The target was a 3'-5' exonuclease from Eubacteriales, possibly a single domain of it: MKRVYIDFEMNMPNSKSKRAVFNSDIIAIGAVMYDEKTKNIDKFKSLIRPVSNEELYPHIQELTHISSEELKSAPSYEDVMRKFKKWLGIFSDIKGIYTFG

The starting design was an 80-residue minibinder: VKIPPDMTPEQILEAYKSAFREEGYSESFIKGVEREFNRLLRRYNGEDDDDDDDDDEVDPEVARVAKEMLAIAQLLSLPN

Computed backbone of the complex, before any changes:
């Protein structure tokens, strides 16, 4: 059985705002597959080009070390999600996808 | 949160709500996440364009969780 851990990075404000909806583009995805039987690990990682605006909040830049310039050349959300689904399809016996916590 | 590969958006929401309750989150926070997720899902599905968008302010952590849930729902809906 294989476990897949997913983590998303988002351009999210520090406080309540309507802009949390607009500026909360997912800007990166990271995932690790762990094979419980073989102990093998495989990883997927990609930046994601934001739709709402190209500038990161300063605290997000500091936390993630991602620059707005890198995001401008990143693949689109649709392309990344399609590639990620294809990567998941390599594994025949996924037990589950694990998020937060 | 453990999400088996065949979950529907509704099942994903219930899994998150259960996990948040187990971790001791308030019902107010959980309802906020549910509300935001359902709003995002309706927009993704093209249902209703009554977006007053309005003056609803959203807690960043609620928004983060709701967007994560939407991304997972979209991922599981993609063809292999």
């Amino acid at each position: 059985m294989k476990r897949v851990y997913i983590d998303f990075e988002m351009n999210m404000p520090n406080s309540k705002s309507k802009r949390a909806v607009f500026n909360s583009d997912i800007i990166a995805i990271g995932a690790v597959m762990y094979d419980e039987k073989t102990k093998n690990i495989d990883k997927f990682k990609s930046l994601i080009r934001p739709v709402s605006n190209e500038e990161l909040y300063p605290h997000i830049q500091e936390l993630t070390h991602i620059s707005s310039e890198e995001l401008k050349s990143a693949p689109s959300y649709e392309d990344v999600m399609r590639k990620f689904k294809k990567w998941l399809g390599i594994f025949s016996d996924i037990k589950g996808i694990y998020t937060f916590g | 949160v453990k999400i088996p590969p065949d979950m529907t958006p509704e099942q994903i929401l219930e899994a998150y709500k259960s996990a948040f309750r187990e971790e001791g989150y308030s019902e107010s926070f959980i309802k906020g996440v549910e509300r935001e997720f359902n709003r995002l899902l309706r927009r993704y599905n093209g249902e209703d364009d009554d977006d007053d968008d309005d003056d609803d302010e959203v807690d960043p952590e609620v928004a983060r969780v709701a967007k994560e849930m939407l991304a997972i729902a979209q991922l599981l809906s993609l063809p292999n």

The site combined target strands bearing Phe8, Met10 and Ile97 to Thr99, a helix running from Tyr77 to Leu88, a loop spanning Met12 to Ser24, and the chain end at Phe100 and Gly101. The binder paired its opening strand with the target's last strand and laid its third helix across the site. All structures and effects on binding were predicted computationally, not measured.

The first design put arginine in place of Glu23, a residue of the binder's first helix with no steady target contact. Predicted affinity rose sharply. Arg23 hydrogen-bonded to the backbone of target Phe100, while binder Tyr16, Phe20 and Arg64 gained contacts with target Gly101. A long, positive hydrogen-bond donor probably suited this chain end better than an acid. This design became the current lead.

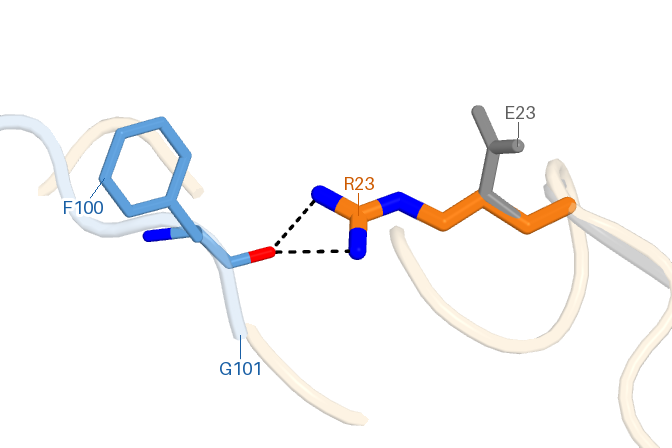
Arginine in place of Glu23 near target Phe100 and Gly101, with the old side chain gray, the new one orange and target residues blue. In every panel, a dashed line is a polar contact in that particular model; some don't hold up in repeat predictions, and the text doesn't count them.

The next design had tyrosine in place of Asp59, methionine in place of Ala71 and aspartate in place of Pro79, which had respectively touched target Lys16, rested on Phe8 and grazed Lys85. It was expected to be a much weaker binder. Met71 additionally reached target Ile26, Tyr77 and Met81, but binder Leu75 lost hold of target Lys85. The larger side chain may have crowded the helix, although no mutation was isolated.

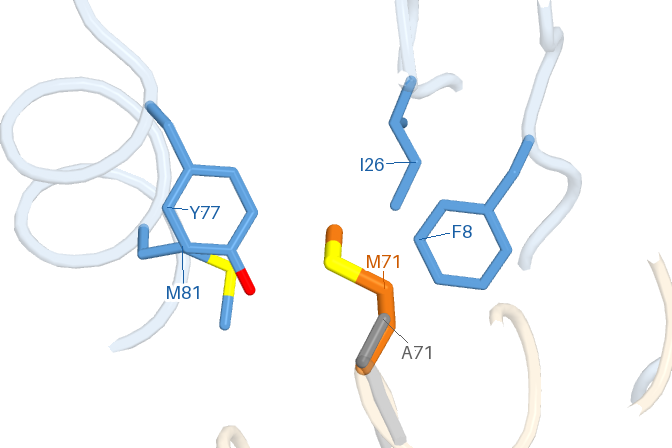
Methionine in place of Ala71, with target Phe8, Ile26, Tyr77 and Met81.

Histidine in place of Glu36, glutamate in place of Asp56 and valine in place of Ile72 followed. Glu36 had formed a salt bridge with target Arg19, Asp56 had skimmed the same loop, and Ile72 had lain against target Phe8 and Thr99. The set was predicted to be neutral. The bridge disappeared and Val72 hardly reached its neighbors, suggesting that neither contact was essential.

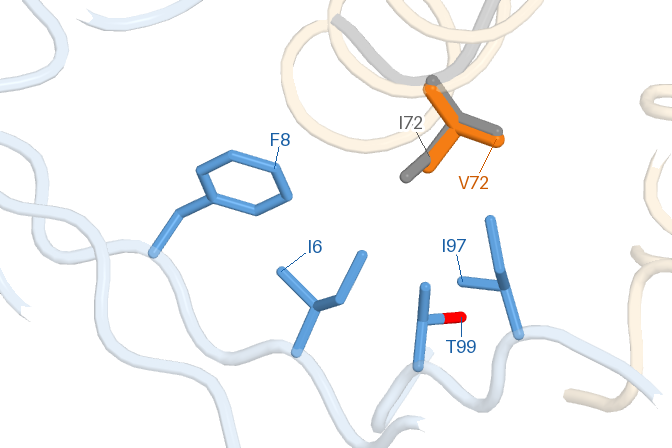
Valine in place of Ile72, with target Ile6, Phe8, Ile97 and Thr99.

Another design carried lysine in place of Val1, tyrosine in place of Glu61 and proline in place of Val65. Val1 had paired its backbone with target Thr99, and the other two had brushed Gly101. Predicted affinity fell steeply. The pairing at position 1 was lost, as was Arg23's bond to target Phe100. A frayed strand or a proline-distorted helix could each have contributed.

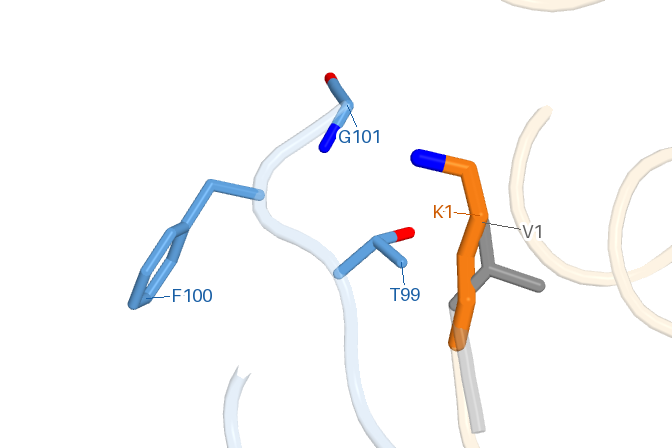
Lysine in place of Val1, with target Thr99, Phe100 and Gly101.

Glutamate in place of Arg23 was then combined with isoleucine in place of Glu68 and phenylalanine in place of Gln74. The old residues had hydrogen-bonded to target Phe100, to Thr99 and Gly101, and to Tyr77, respectively. This design ranked far worse. All those bonds vanished, and the new hydrophobic packing evidently did not compensate. Reversing the earlier gain at position 23 probably explained part of the loss.

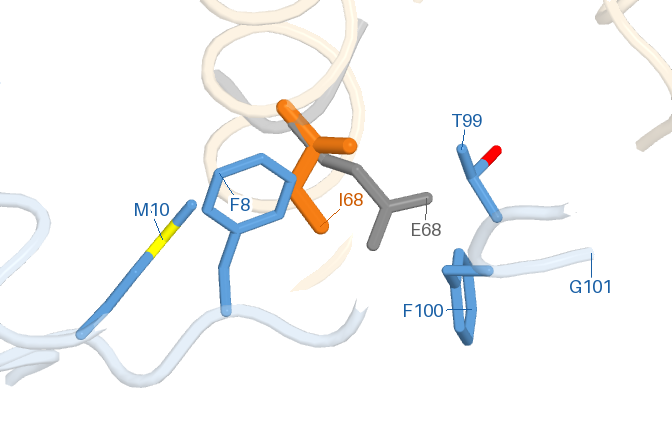
Isoleucine in place of Glu68, with target Phe8, Met10 and Thr99 to Gly101.

Next came threonine in place of Arg23, threonine in place of Ala63 and alanine in place of Pro79. Arg23 had bonded to target Phe100, Ala63 had nestled against Met12 and Phe22, and Pro79 had grazed Lys85. The combination was predicted to be strongly deleterious. Thr63 met target Val21 instead, and Thr23, presumably too short, made no lasting contact. Binder Tyr16 and Phe20 again left target Gly101.

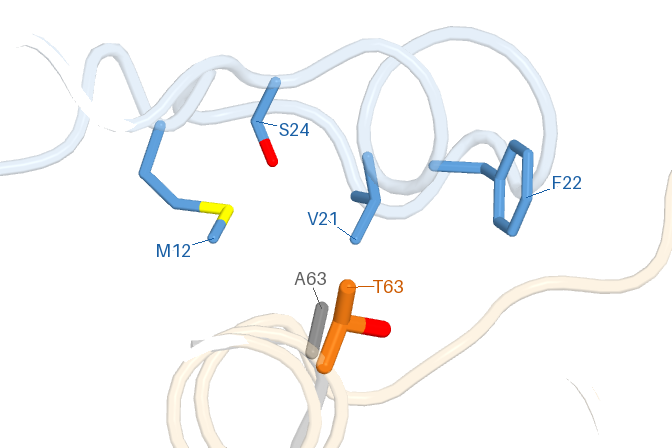
Threonine in place of Ala63, with target Met12, Val21, Phe22 and Ser24.

A further design had arginine in place of Lys2, serine in place of Asp59 and methionine in place of Leu78. These had contacted target Tyr98, Lys16, and Met81 and Lys85, respectively. It was expected to be a stronger binder. Arg2 added hydrogen bonds to target Tyr98 and the Lys95 backbone, Ser59 stayed against Lys16, and Met78 extended to Arg82. Longer reach at either end of the interface may have helped, but the credit could not be divided. All three mutations passed into the current lead.

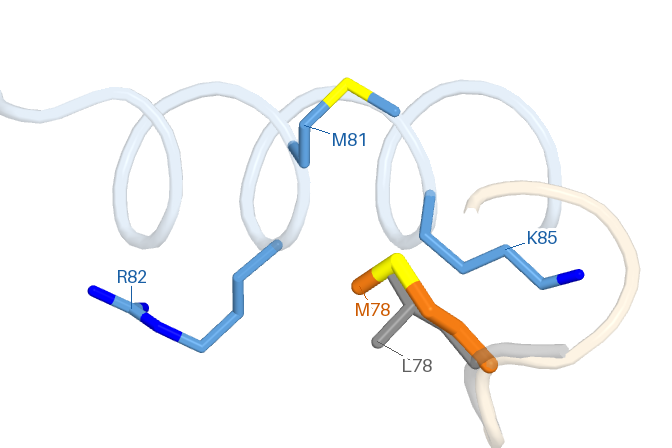
Methionine in place of Leu78, with target Met81, Arg82 and Lys85.

Leucine in place of Asp54 altered a binder loop residue whose backbone bonded to target Arg19 and Ala20. Predicted affinity held steady. Leu54 kept the same bonds, which apparently did not depend on an acidic side chain.

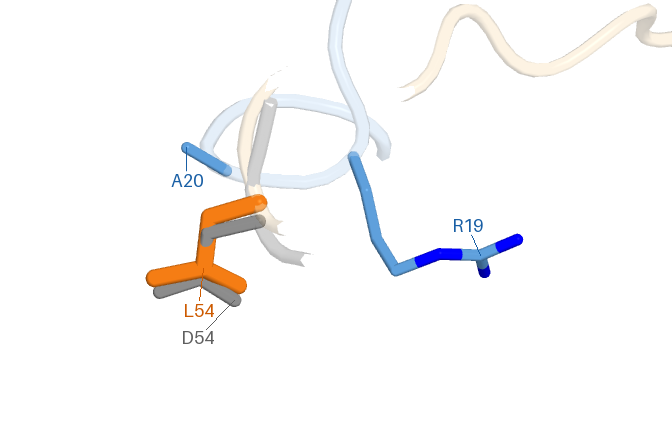
Leucine in place of Asp54, with target Arg19 and Ala20.

The following design put glutamine in place of Glu36, glycine in place of Asp53 and alanine in place of Asp54. The first two had formed salt bridges with target Arg19, and the third had bonded to that loop's backbone. The mutations were predicted to be tolerated, without gain. These links gave way to packing of binder Gln36, Arg39 and Leu40 against target Val21 or Phe22, suggesting an adaptable loop.

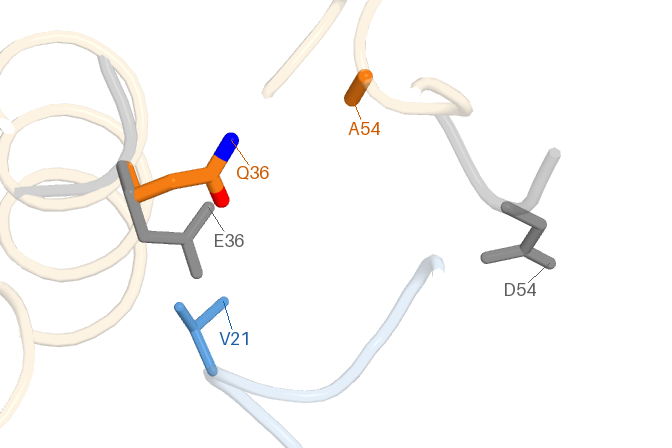
Alanine in place of Asp54 and glutamine in place of Glu36 with target Val21, the old binder superimposed on the new pose.

Leucine in place of Pro5, alanine in place of Lys31 and glycine in place of Asp55 changed peripheral residues: Pro5 had skimmed target Ile94 to Gly96, Lys31 had no steady partner, and Asp55 had brushed Lys18. The ranking was essentially unchanged. Leu5 settled against target Ile94 and Ile97, but Arg2's bond to target Tyr98 lapsed, perhaps offsetting this.

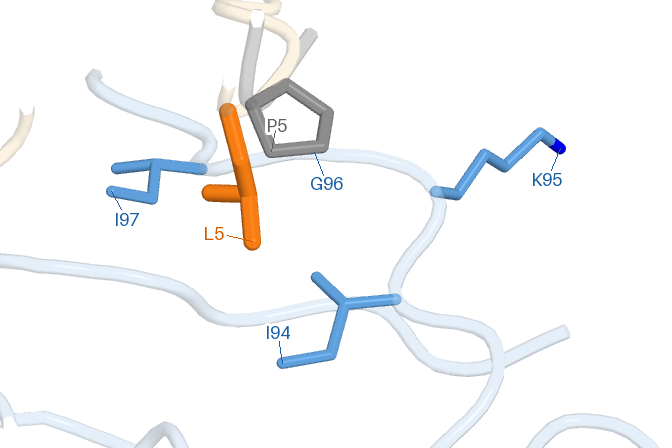
Leucine in place of Pro5, with target Ile94 to Ile97.

Alanine in place of Tyr44 shortened a residue of the binder's second helix that lacked steady target contact. This was predicted to be neutral. Ala44 also stayed clear of the target, which likely explained the indifference.

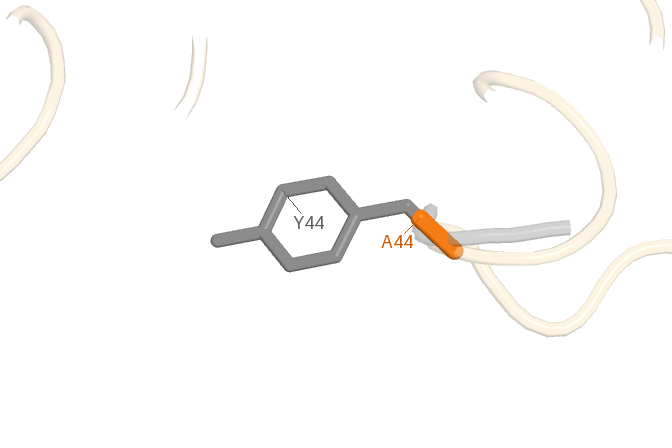
Alanine in place of Tyr44, with no target residue near enough to show.

Aspartate in place of Leu75 changed a third-helix residue seated among target Met81, Phe84, Lys85 and Leu88. The mutation was predicted to be severely damaging. The complex could no longer be modelled with confidence, so new contacts could not be assigned. Burying a charge in this largely hydrophobic pocket was probably too costly.

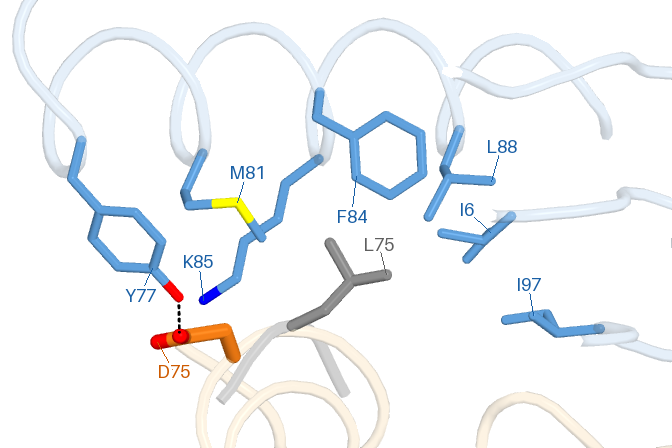
Aspartate in place of Leu75, with target residues including Met81, Phe84, Lys85 and Leu88.

Glutamine in place of Glu36, the salt-bridge partner of target Arg19, was also tried alone. The design ranked level with the current lead. Gln36 and binder Leu40 again met target Val21, so packing seemed able to substitute for the charge pair.

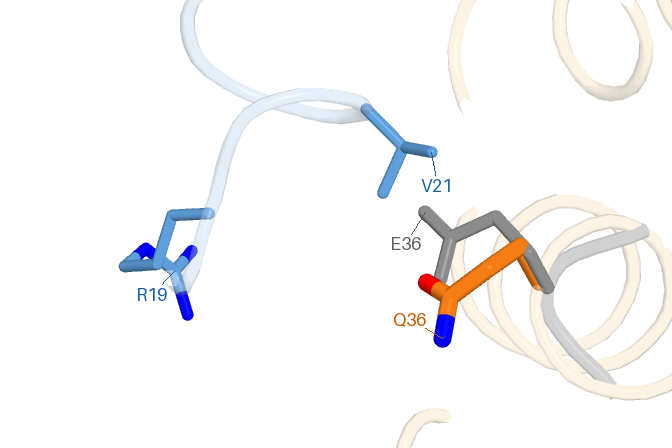
Glutamine in place of Glu36, with target Arg19 and Val21.

Threonine in place of Ile3, leucine in place of Pro5 and isoleucine in place of Gly32 came next. Ile3 had paired with the backbone of target Ile97, Pro5 had lain loosely by Ile94, and Gly32 had no steady contact. Predicted affinity barely moved. Thr3, beta-branched like isoleucine and thus suited to a strand, preserved the pairing, while Leu5 again reached target Ile94 and Ile97.

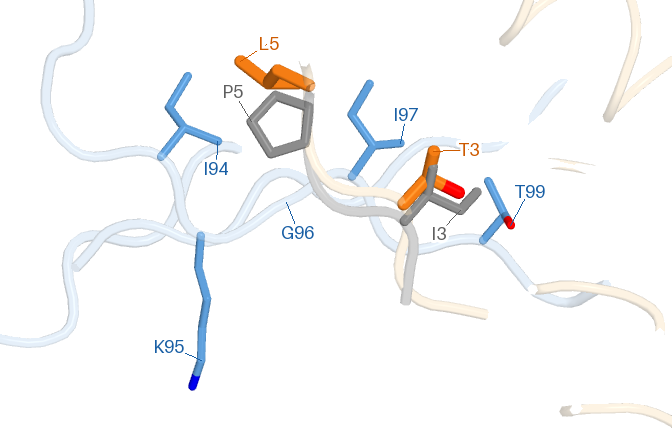
Threonine in place of Ile3 and leucine in place of Pro5, with target Ile94 to Ile97 and Thr99.

Another design had methionine in place of Glu57, phenylalanine in place of Lys67 and alanine in place of Leu75. Glu57 had skimmed target Lys16 to Lys18, Lys67 had rested on Met10 and Ser24, and Leu75 had filled the pocket at Phe84. A weaker binder was expected. Met57 and Phe67 gained packing, but Ala75 retained only target Phe84. An underfilled pocket was a plausible cause, and a milder one than a buried charge.

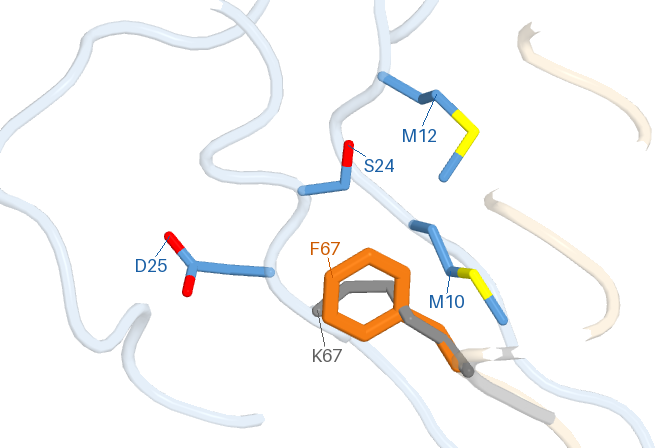
Phenylalanine in place of Lys67, with target Met10, Met12, Ser24 and Asp25.

Threonine in place of Ile3 and leucine in place of Pro5, near target Ile97 and Ile94, were then joined by lysine in place of Tyr25, which had no steady partner. The set was predicted to be neutral. Strand pairing persisted and Leu5 packed as before, while Lys25 stayed off the target and probably mattered little.

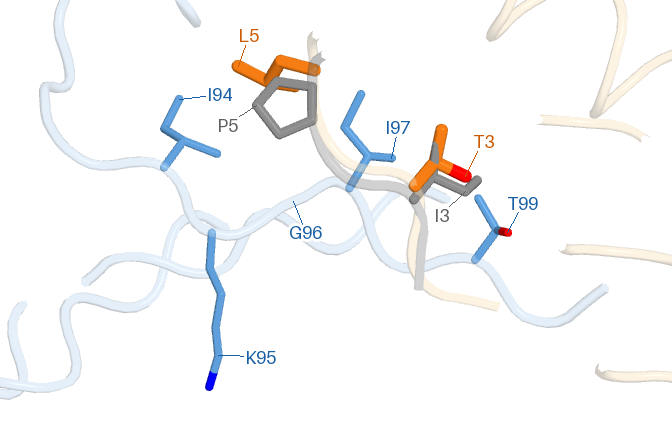
Threonine in place of Ile3 and leucine in place of Pro5, beside target Ile94 to Ile97 and Thr99.

Asparagine in place of Pro4, leucine in place of Pro5 and alanine in place of Asp54 were tested together. The prolines had lightly touched target Lys95 and Gly96, and Asp54 had bonded to the Arg19 and Ala20 backbone. Predicted affinity stayed about the same. Ala54 kept those bonds, and Leu5's packing on target Ile94 and Ile97 again brought no evident benefit.

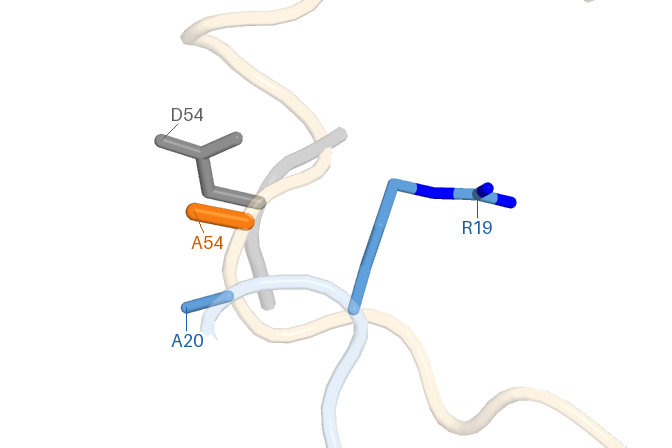
Alanine in place of Asp54, with target Arg19 and Ala20.

The best design overall carried Arg2, Arg23, Ser59 and Met78. It had a confidently modelled interface and was expected to be a much stronger binder than the starting design: VRIPPDMTPEQILEAYKSAFRERGYSESFIKGVEREFNRLLRRYNGEDDDDDDDDDEVSPEVARVAKEMLAIAQLLSMPN

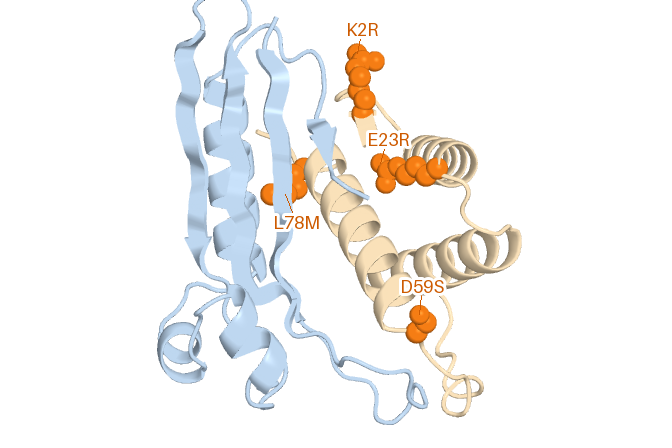
The final complex, with the target pale blue, the binder pale orange and side chains differing from the start as orange spheres.

The predictions most clearly favored arginine at binder position 23, reaching the backbone of target Phe100, and a sizeable hydrophobic residue such as leucine at 75, filling the pocket of target Met81, Phe84, Lys85 and Leu88. They supported Arg2, Ser59 and Met78 as a group. More tentatively, since these changes were never isolated, they favored intact strand pairing from binder positions 1 and 3, small residues at 63 and 71, and hydrogen-bonding side chains at 68 and 74. They argued against charge at 75 and, less certainly, against alanine there, acidic or short residues at 23, and proline at 65. Salt bridges to target Arg19 appeared replaceable, and extra packing from binder position 5 offered no predicted advantage.